# Shaping a minibinder against YqeC

A tryptophan sits in a loop of the putative selenium-dependent hydroxylase accessory protein YqeC, offering a broad ring to pack against. It shares our target site with two adjacent histidines and a pair of helical prolines. The binder is a 64-residue miniprotein. All structures here are computed, so every effect on binding is a prediction, not a measurement.

Target sequence: MNEAQSWRQTLGLSAREHIALVGGGGKTTTLWSVAKELATSAGDRGTIATSTTKAGAPPAGVPLVIWNADAGYGQLAEDVSAAARSTSLVAVGSGVRNDRLQAVNPPVLDQLFSQDAAHVVNEADGARMKPFKAPAHHEPVLARSTTFAIIVLGRDAMRSPIDDDHLHRAELIAQLAGASLGSELSASHVAAIVATYISKIKCQAAAARIALLINKLDDGPDEESERVVRAVSHLPLDRIAGACQLTMEARLWRLR

Starting binder: MLTKEEKLKKLYDAYKAYIEKFPNDPNAAATGFPYGYVTLDGLEDLDDATLDAAYERIEKKLKQ

Modelled complex:
């Protein structure tokens, strides 16, 4: 395991990416941390942070461009270009309601990535603030132009009871993993859910590279994170990474 | 009788078929397609009658 200095190094990101975040624990914080790093290297075209699910509001100082279908893609491009002149990181959503960024649909992301942005970073499913989850039928919501997907697992999901108090969509977890409700989440259960996410991601964006991110590693990689790495070793993941991430700053490890 | 989860599944599948068939239609990008300002994520918030109507409208468009 090697400690890395950046998301780009840790995940093996290319010069231009359309990134989707799925899974649990820390997706919003991870989104802004990744988007901020990519923005420092994006040049004049900027980085777009967005969501195909309801998400946390943009941080202070990040301009928000509102997608409006009546105004169309031409107006969107003008608004993004104007906002990008003042910052290299721009948020796009359909509005803000109750301090939540309202989602856009996948074709908006495809337009943004094809025409205007150096990078797009998308929060592609919701976790109800739980450290891990199973995807519903309609989840995750990816655009066709997605180039990279990050499946996020909060370390605190490990050994949690499989119930709705601790994990999101616990009945689906039990079904997909062959587990009983109320039993403890194990590395093999995580592997079953990760396999499901991989299949759904490939169906929506066949060329996307895929990483598993184990977040909330307070003191770095530990025995439980190593069990997860071993359990998913047979799956077609391009990278496995760890993070200790409390804000937009993170310590990062390449775990495989 | 379909459960709400089954209605959501049918509506999602119909929407995916719609955006595959009409990838350049700005209405496929609308936050409220096919009923106002409802995203795919917001479908869970719709009542059953609205879900049924949304499905019927997309299905009709898919047959054109």
């Amino acid at each position: 395991m090697n400690e890395a200095q950046s998301w780009r190094q840790t995940l093996g990101l290319s010069a231009r990416e359309h990134i989707a975040l799925v899974g649990g624990g820390g997706k919003t914080t991870t989104l802004w941390s990744v988007a901020k790093e990519l923005a420092t290297s994006a040049g004049d075209r900027g980085t777009i942070a967005t969501s195909t699910t309801k998400a946390g509001a943009p941080p202070a100082g990040v301009p928000l461009v509102i997608w409006n279908a009546d105004a169309g893609y031409g107006q969107l491009a003008e608004d993004v270009s104007a906002a990008a002149r003042s910052t290299s990181l721009v948020a796009v959503g359909s509005g803000v309601r109750n301090d939540r960024l309202q989602a856009v649909n996948p074709p908006v992301l495809d337009q943004l990535f094809s025409q205007d942005a150096a990078h797009v970073v998308n929060e592609a499913d919701g976790a109800r603030m739980k450290p891990f989850k199973a995807p519903a039928h309609h989840e995750p919501v990816l655009a066709r132009s997605t180039t990279f997907a990050i499946i996020v697992l909060g370390r605190d999901a490990m050994r949690s009871p499989i119930d709705d108090d601790h994990l999101h969509r616990a009945e689906l977890i039990a079904q997909l993993a062959g587990a009983s409700l109320g039993s403890e989440l194990s590395a093999s259960h995580v592997a079953a859910i990760v396999a499901t996410y991989i299949s759904k991601i490939k169906c929506q964006a066949a060329a996307a590279r895929i990483a598993l991110l184990i977040n909330k590693l307070d003191d770095g990689p530990d025995e439980e994170s190593e069990r997860v790495v071993r359990a998913v070793s047979h799956l077609p993941l391009d990278r496995i990474a760890g993070a200790c991430q409390l804000t937009m700053e993170a310590r990062l490890w390449r775990l495989r | 009788m379909l459960t709400k989860e089954e209605k959501l599944k049918k509506l999602y599948d119909a929407y995916k078929a719609y955006i595959e068939k009409f990838p350049n239609d700005p209405n496929a990008a609308a936050t409220g397609f096919p009923y106002g300002y409802v995203t795919l994520d917001g479908l869970e918030d719709l009542d059953d009658a609205t879900l049924d109507a949304a499905y019927e409208r997309i299905e009709k468009k898919l047959k054109q």

Each trial makes substitutions in the parent, the best design so far. Residues belong to the binder unless marked as the target's.

## 1. Y12F/T31V

What does removing two hydroxyl groups do? Y12, in helix 1, rests against target H137 and H138, while loop residue T31 grazes target W67, S94 and A103.

Prediction: Binding is reduced. The variant has no reliable placement, so contacts cannot explain the loss.

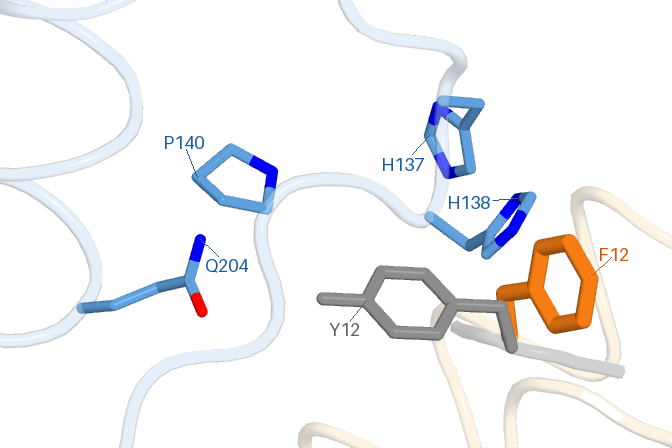
Y12F near target H137 and H138, with the old side chain gray, the new one orange and target residues blue. The close-ups each come from a single predicted structure, whose polar contacts are dashed; a bond that most other predictions lack is treated as absent in the text.

## 2. T31Y/G36A

Is there room for larger side chains? T31 only brushes the target, and G36, in helix 2, makes no lasting contact.

Prediction: The variant falls behind, with no dependable binding mode. Crowding at either position is possible.

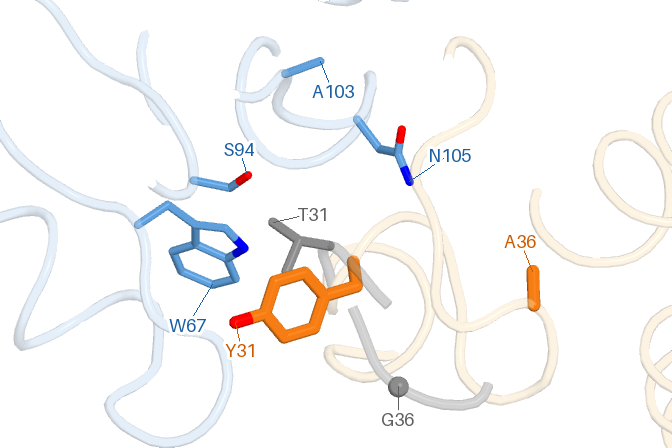
T31Y/G36A with target W67, S94, A103 and N105.

## 3. E20K/D41A

What happens when two acids are replaced? E20, in helix 1, skims target R144, and D41, in helix 2, hydrogen-bonds to target T53.

Prediction: Binding weakens, and the complex becomes uncertain. Alanine cannot supply aspartate's side-chain hydrogen bond, but the cause is unresolved.

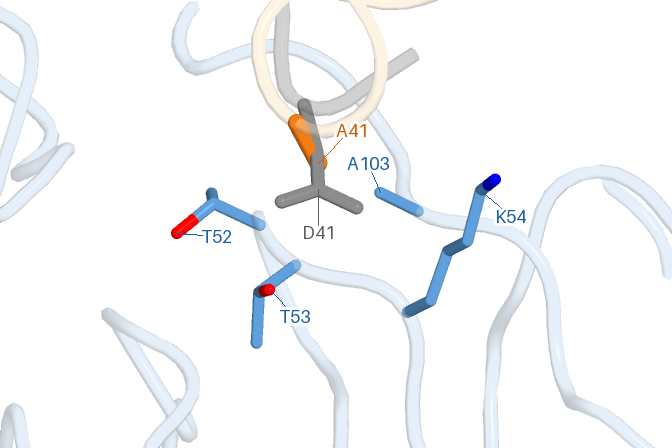
D41A beside target T52, T53 and K54.

## 4. Y12R/I19F

How do arginine and phenylalanine suit helix 1? Y12 meets the target's histidine pair, and I19 leans on target P107.

Prediction: This is a loss, with no trustworthy pose. Charge at 12 or bulk at 19 may disturb packing.

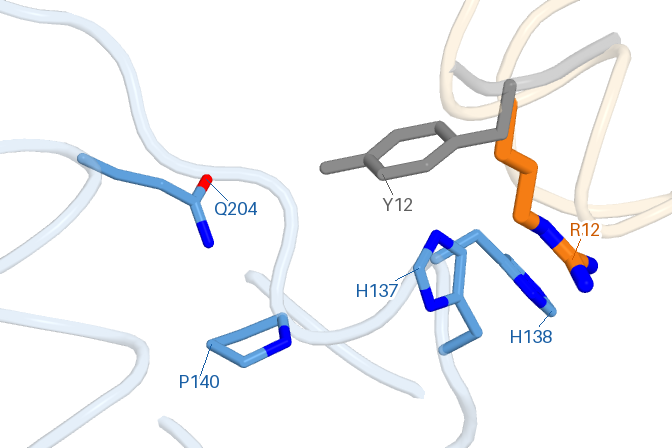
Y12R laid onto the parent's pose, near target H137 and H138.

## 5. D13H/Y37P

What follows from changing both helices? D13, in helix 1, hydrogen-bonds to target H137, while Y37, in helix 2, has no consistent target partner.

Prediction: Binding is reduced, and no clear pose emerges. Histidine may forfeit the bond, or proline may distort the helix.

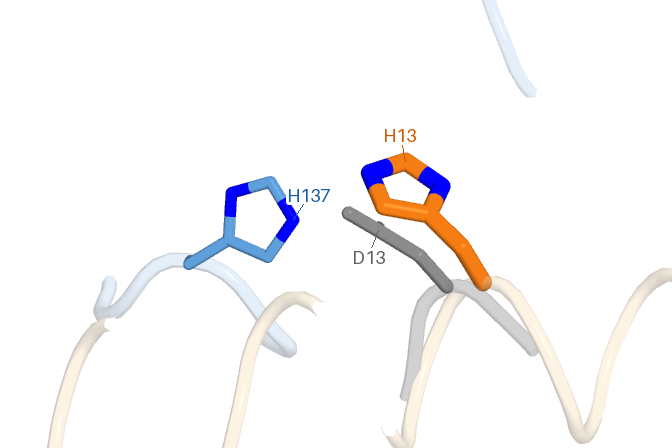
D13H beside target H137.

## 6. Y12F/K16M

How does a more hydrophobic helix 1 fare? Y12 lies against the target histidines, and K16 just reaches target Q204.

Prediction: Binding is improved, and this variant becomes the parent. F12 keeps both histidine contacts, and M16 settles against target Q204. Since Y12F also appeared in trial 1's loss, the partner substitution matters: flexible, uncharged methionine plausibly adds useful packing.

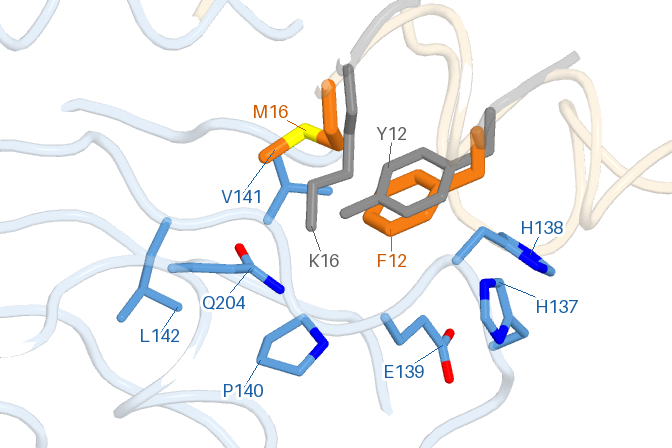
Y12F/K16M with target H137, H138 and Q204.

## 7. M16V/I19K

What about a shorter residue at 16 and a charge at 19? M16 contacts target Q204, and I19 covers target P106 and P107.

Prediction: The loss is large, leaving no reliable placement. Valine may lack reach, and lysine probably suits the nonpolar proline rings poorly.

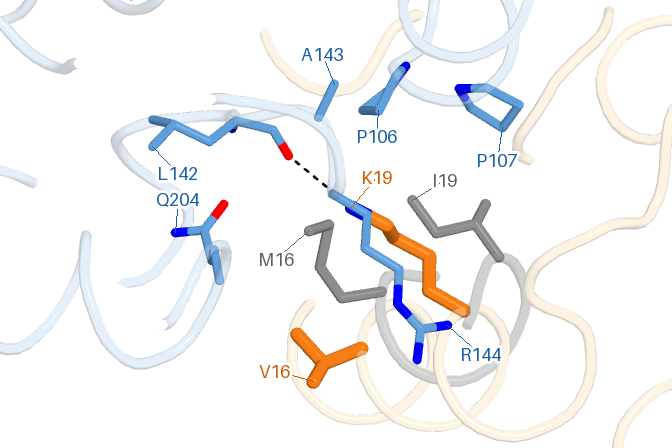
M16V/I19K with target P106, P107 and Q204.

## 8. L8I/E20A

What comes of reshaping one helix 1 side chain and trimming another? L8 grazes target H138, and E20 now forms a salt bridge with target R144.

Prediction: The variant comes out ahead and is carried forward. I8 nestles against target H138, while A20 only brushes target R144, and Y15 loses its hydrogen bond to target N105. The new packing may outweigh a salt bridge, which often contributes little when exposed to water.

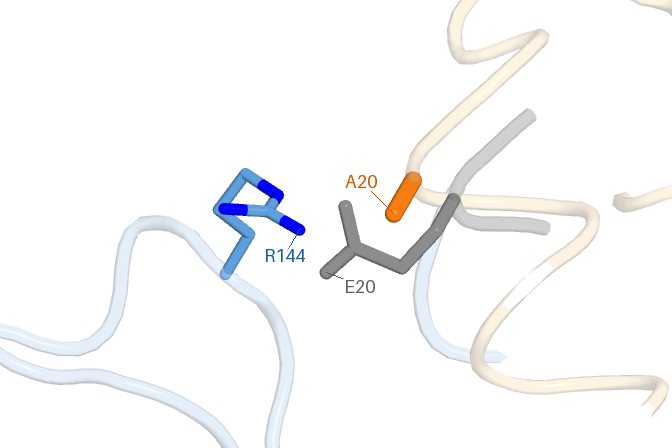
E20A beside target R144.

## 9. A20Y/A28M

What if two alanines grow? A20 lightly touches target R144, and the backbone of loop residue A28 hydrogen-bonds to target N105.

Prediction: Binding drops sharply. Y20 lies against target R144, but the binder shifts. M28 has no stable contact, and A29 and A30 lose their backbone bonds to target W67 and N105, respectively. Added bulk at either position may pull the loop away.

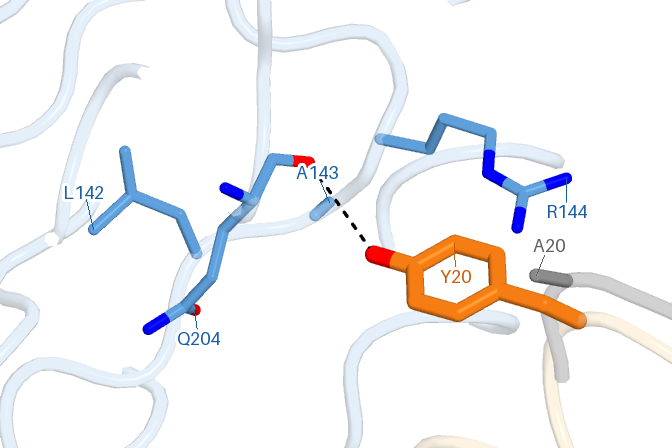
A20Y near target L142, A143 and R144.

## 10. T31N/L40F

How do an amide and an aromatic ring fit? T31 skims target W67, A69 and S94, while L40, in helix 2, sits against target P106 and V141.

Prediction: Binding is essentially unchanged, so the parent stays. N31 hydrogen-bonds to target W67, while F40 keeps only target V141. The two effects may cancel.

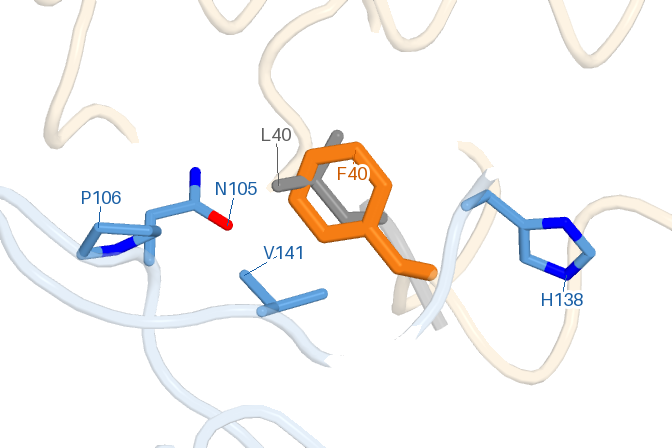
L40F near target P106 and V141.

## 11. K9D/A20K

Does rearranging charge along helix 1 matter? K9 rests on target H137, and A20 grazes target R144.

Prediction: The result is about level, and neither substitution is kept. Both positions retain their contacts. D41 gains a salt bridge with target K54, perhaps offsetting the loss of A30's backbone bond to target N105.

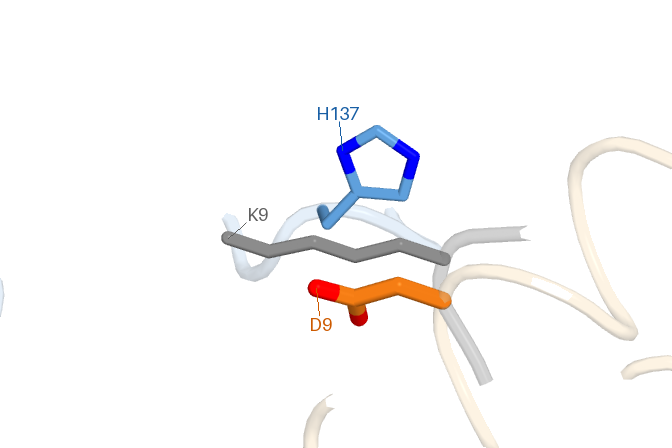
K9D beside target H137.

## 12. K9Q/M16K

What if 9 becomes glutamine and 16 returns to lysine? K9 touches target H137, and M16 lies against target Q204.

Prediction: Binding is greatly reduced, with no dependable pose. Position 9 accepted aspartate in trial 11, so losing methionine is the likelier cause.

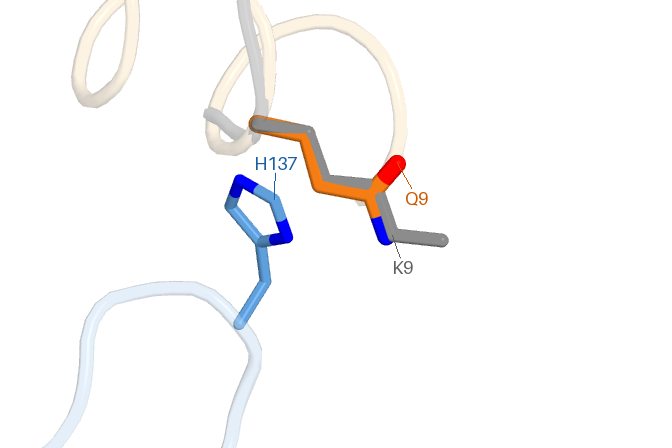
K9Q beside target H137.

## 13. T39I/D41R

How does helix 2 respond to a nonpolar residue and a charge reversal? T39 brushes target A103 and N105. D41 contacts target T53 and hydrogen-bonds to the backbone of target K54.

Prediction: A large gain makes this the new parent. I39 takes over target P106 and V141 from L40, while R41 has no lasting contact. F12 trades target H137 for V141, Y15 regains its bond to target N105, and A28 meets target P107. Isoleucine's fit on this nonpolar patch may drive the gain, though releasing D41's contacts could also help the binder resettle.

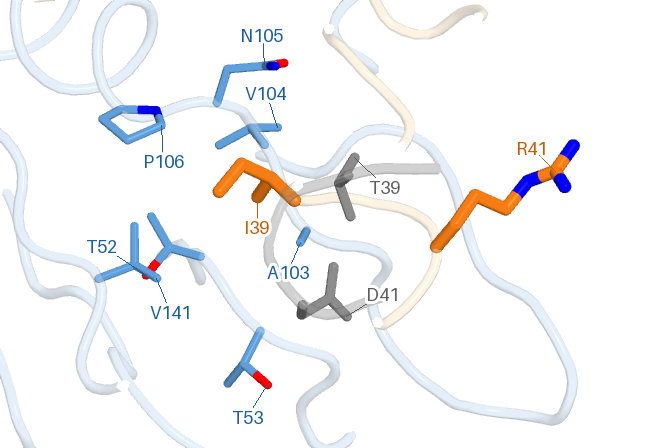
T39I/D41R with target T53, N105, P106 and V141.

## 14. A20K/V38S

What do two polar replacements bring? A20's backbone now hydrogen-bonds to target R144, while V38, in helix 2, has no regular target contact.

Prediction: The variant falls far behind. K20 merely grazes target R144, and S38 skims target N105. A28 swaps its packing against target P107 for a backbone bond to target N105. A20K was tolerated in trial 11, so either it costs more in this parent or serine unsettles helix 2.

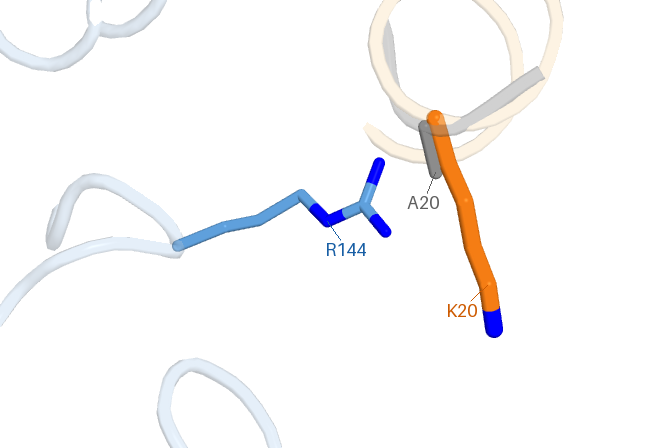
A20K beside target R144.

## 15. A29M/E44F

How do larger hydrophobic residues suit the loops? A29 touches target W67 and bonds to it through the backbone. E44 hydrogen-bonds to target H138 and forms a salt bridge with target R169.

Prediction: Binding suffers a large loss, and the pose is uncertain. Phenylalanine cannot reproduce glutamate's polar contacts, and methionine may crowd the target tryptophan.

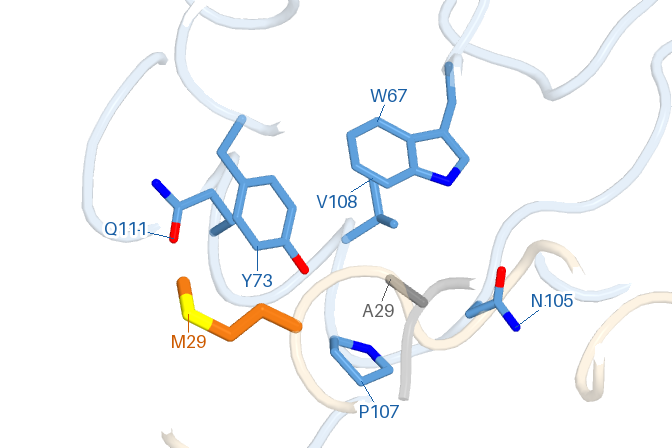
A29M laid onto the parent's pose, near target W67, Y73 and P107.

## What this target wants

The best design comes from trial 13 and carries L8I/Y12F/K16M/E20A/T39I/D41R. Its predicted binding is far better than the starting binder's, and its interface is modelled with confidence.

Final binder: MLTKEEKIKKLFDAYMAYIAKFPNDPNAAATGFPYGYVILRGLEDLDDATLDAAYERIEKKLKQ

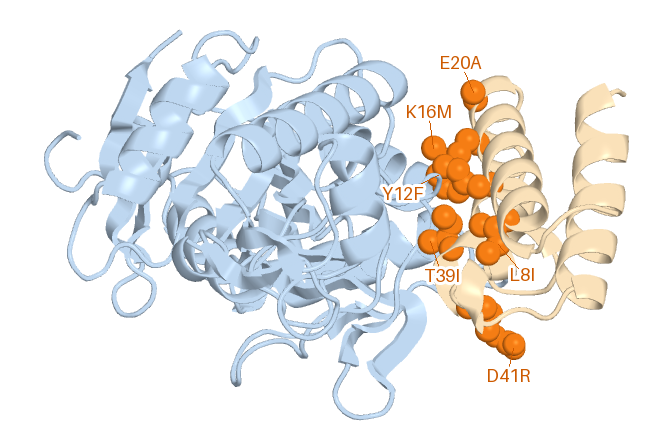
The final complex, with the target pale blue, the binder pale orange and side chains that differ from the start as orange spheres.

The predictions favor a nonpolar face on helix 1: I8 and F12 against target H138, a long, uncharged M16 against target Q204, and aliphatic I19 over target P106 and P107. Helix 2 extends this packing, with I39 on target P106 and V141, and L40 on target S94, A103 and V104.

Polar contacts complete the modelled interface. Acidic D13 pairs with target H137, acidic E44 with target H138 and R169, and Y15 with target N105. The alanines at 20, 29 and 30 offer backbone bonds to target R144, W67 and N105, respectively.

Because substitutions came in pairs, individual preferences remain inferences. The predictions favor keeping loop positions 28 and 29 small, preserving the acids at 13 and 44, and avoiding positive charge at 12, 16 and 19 or proline within helix 2.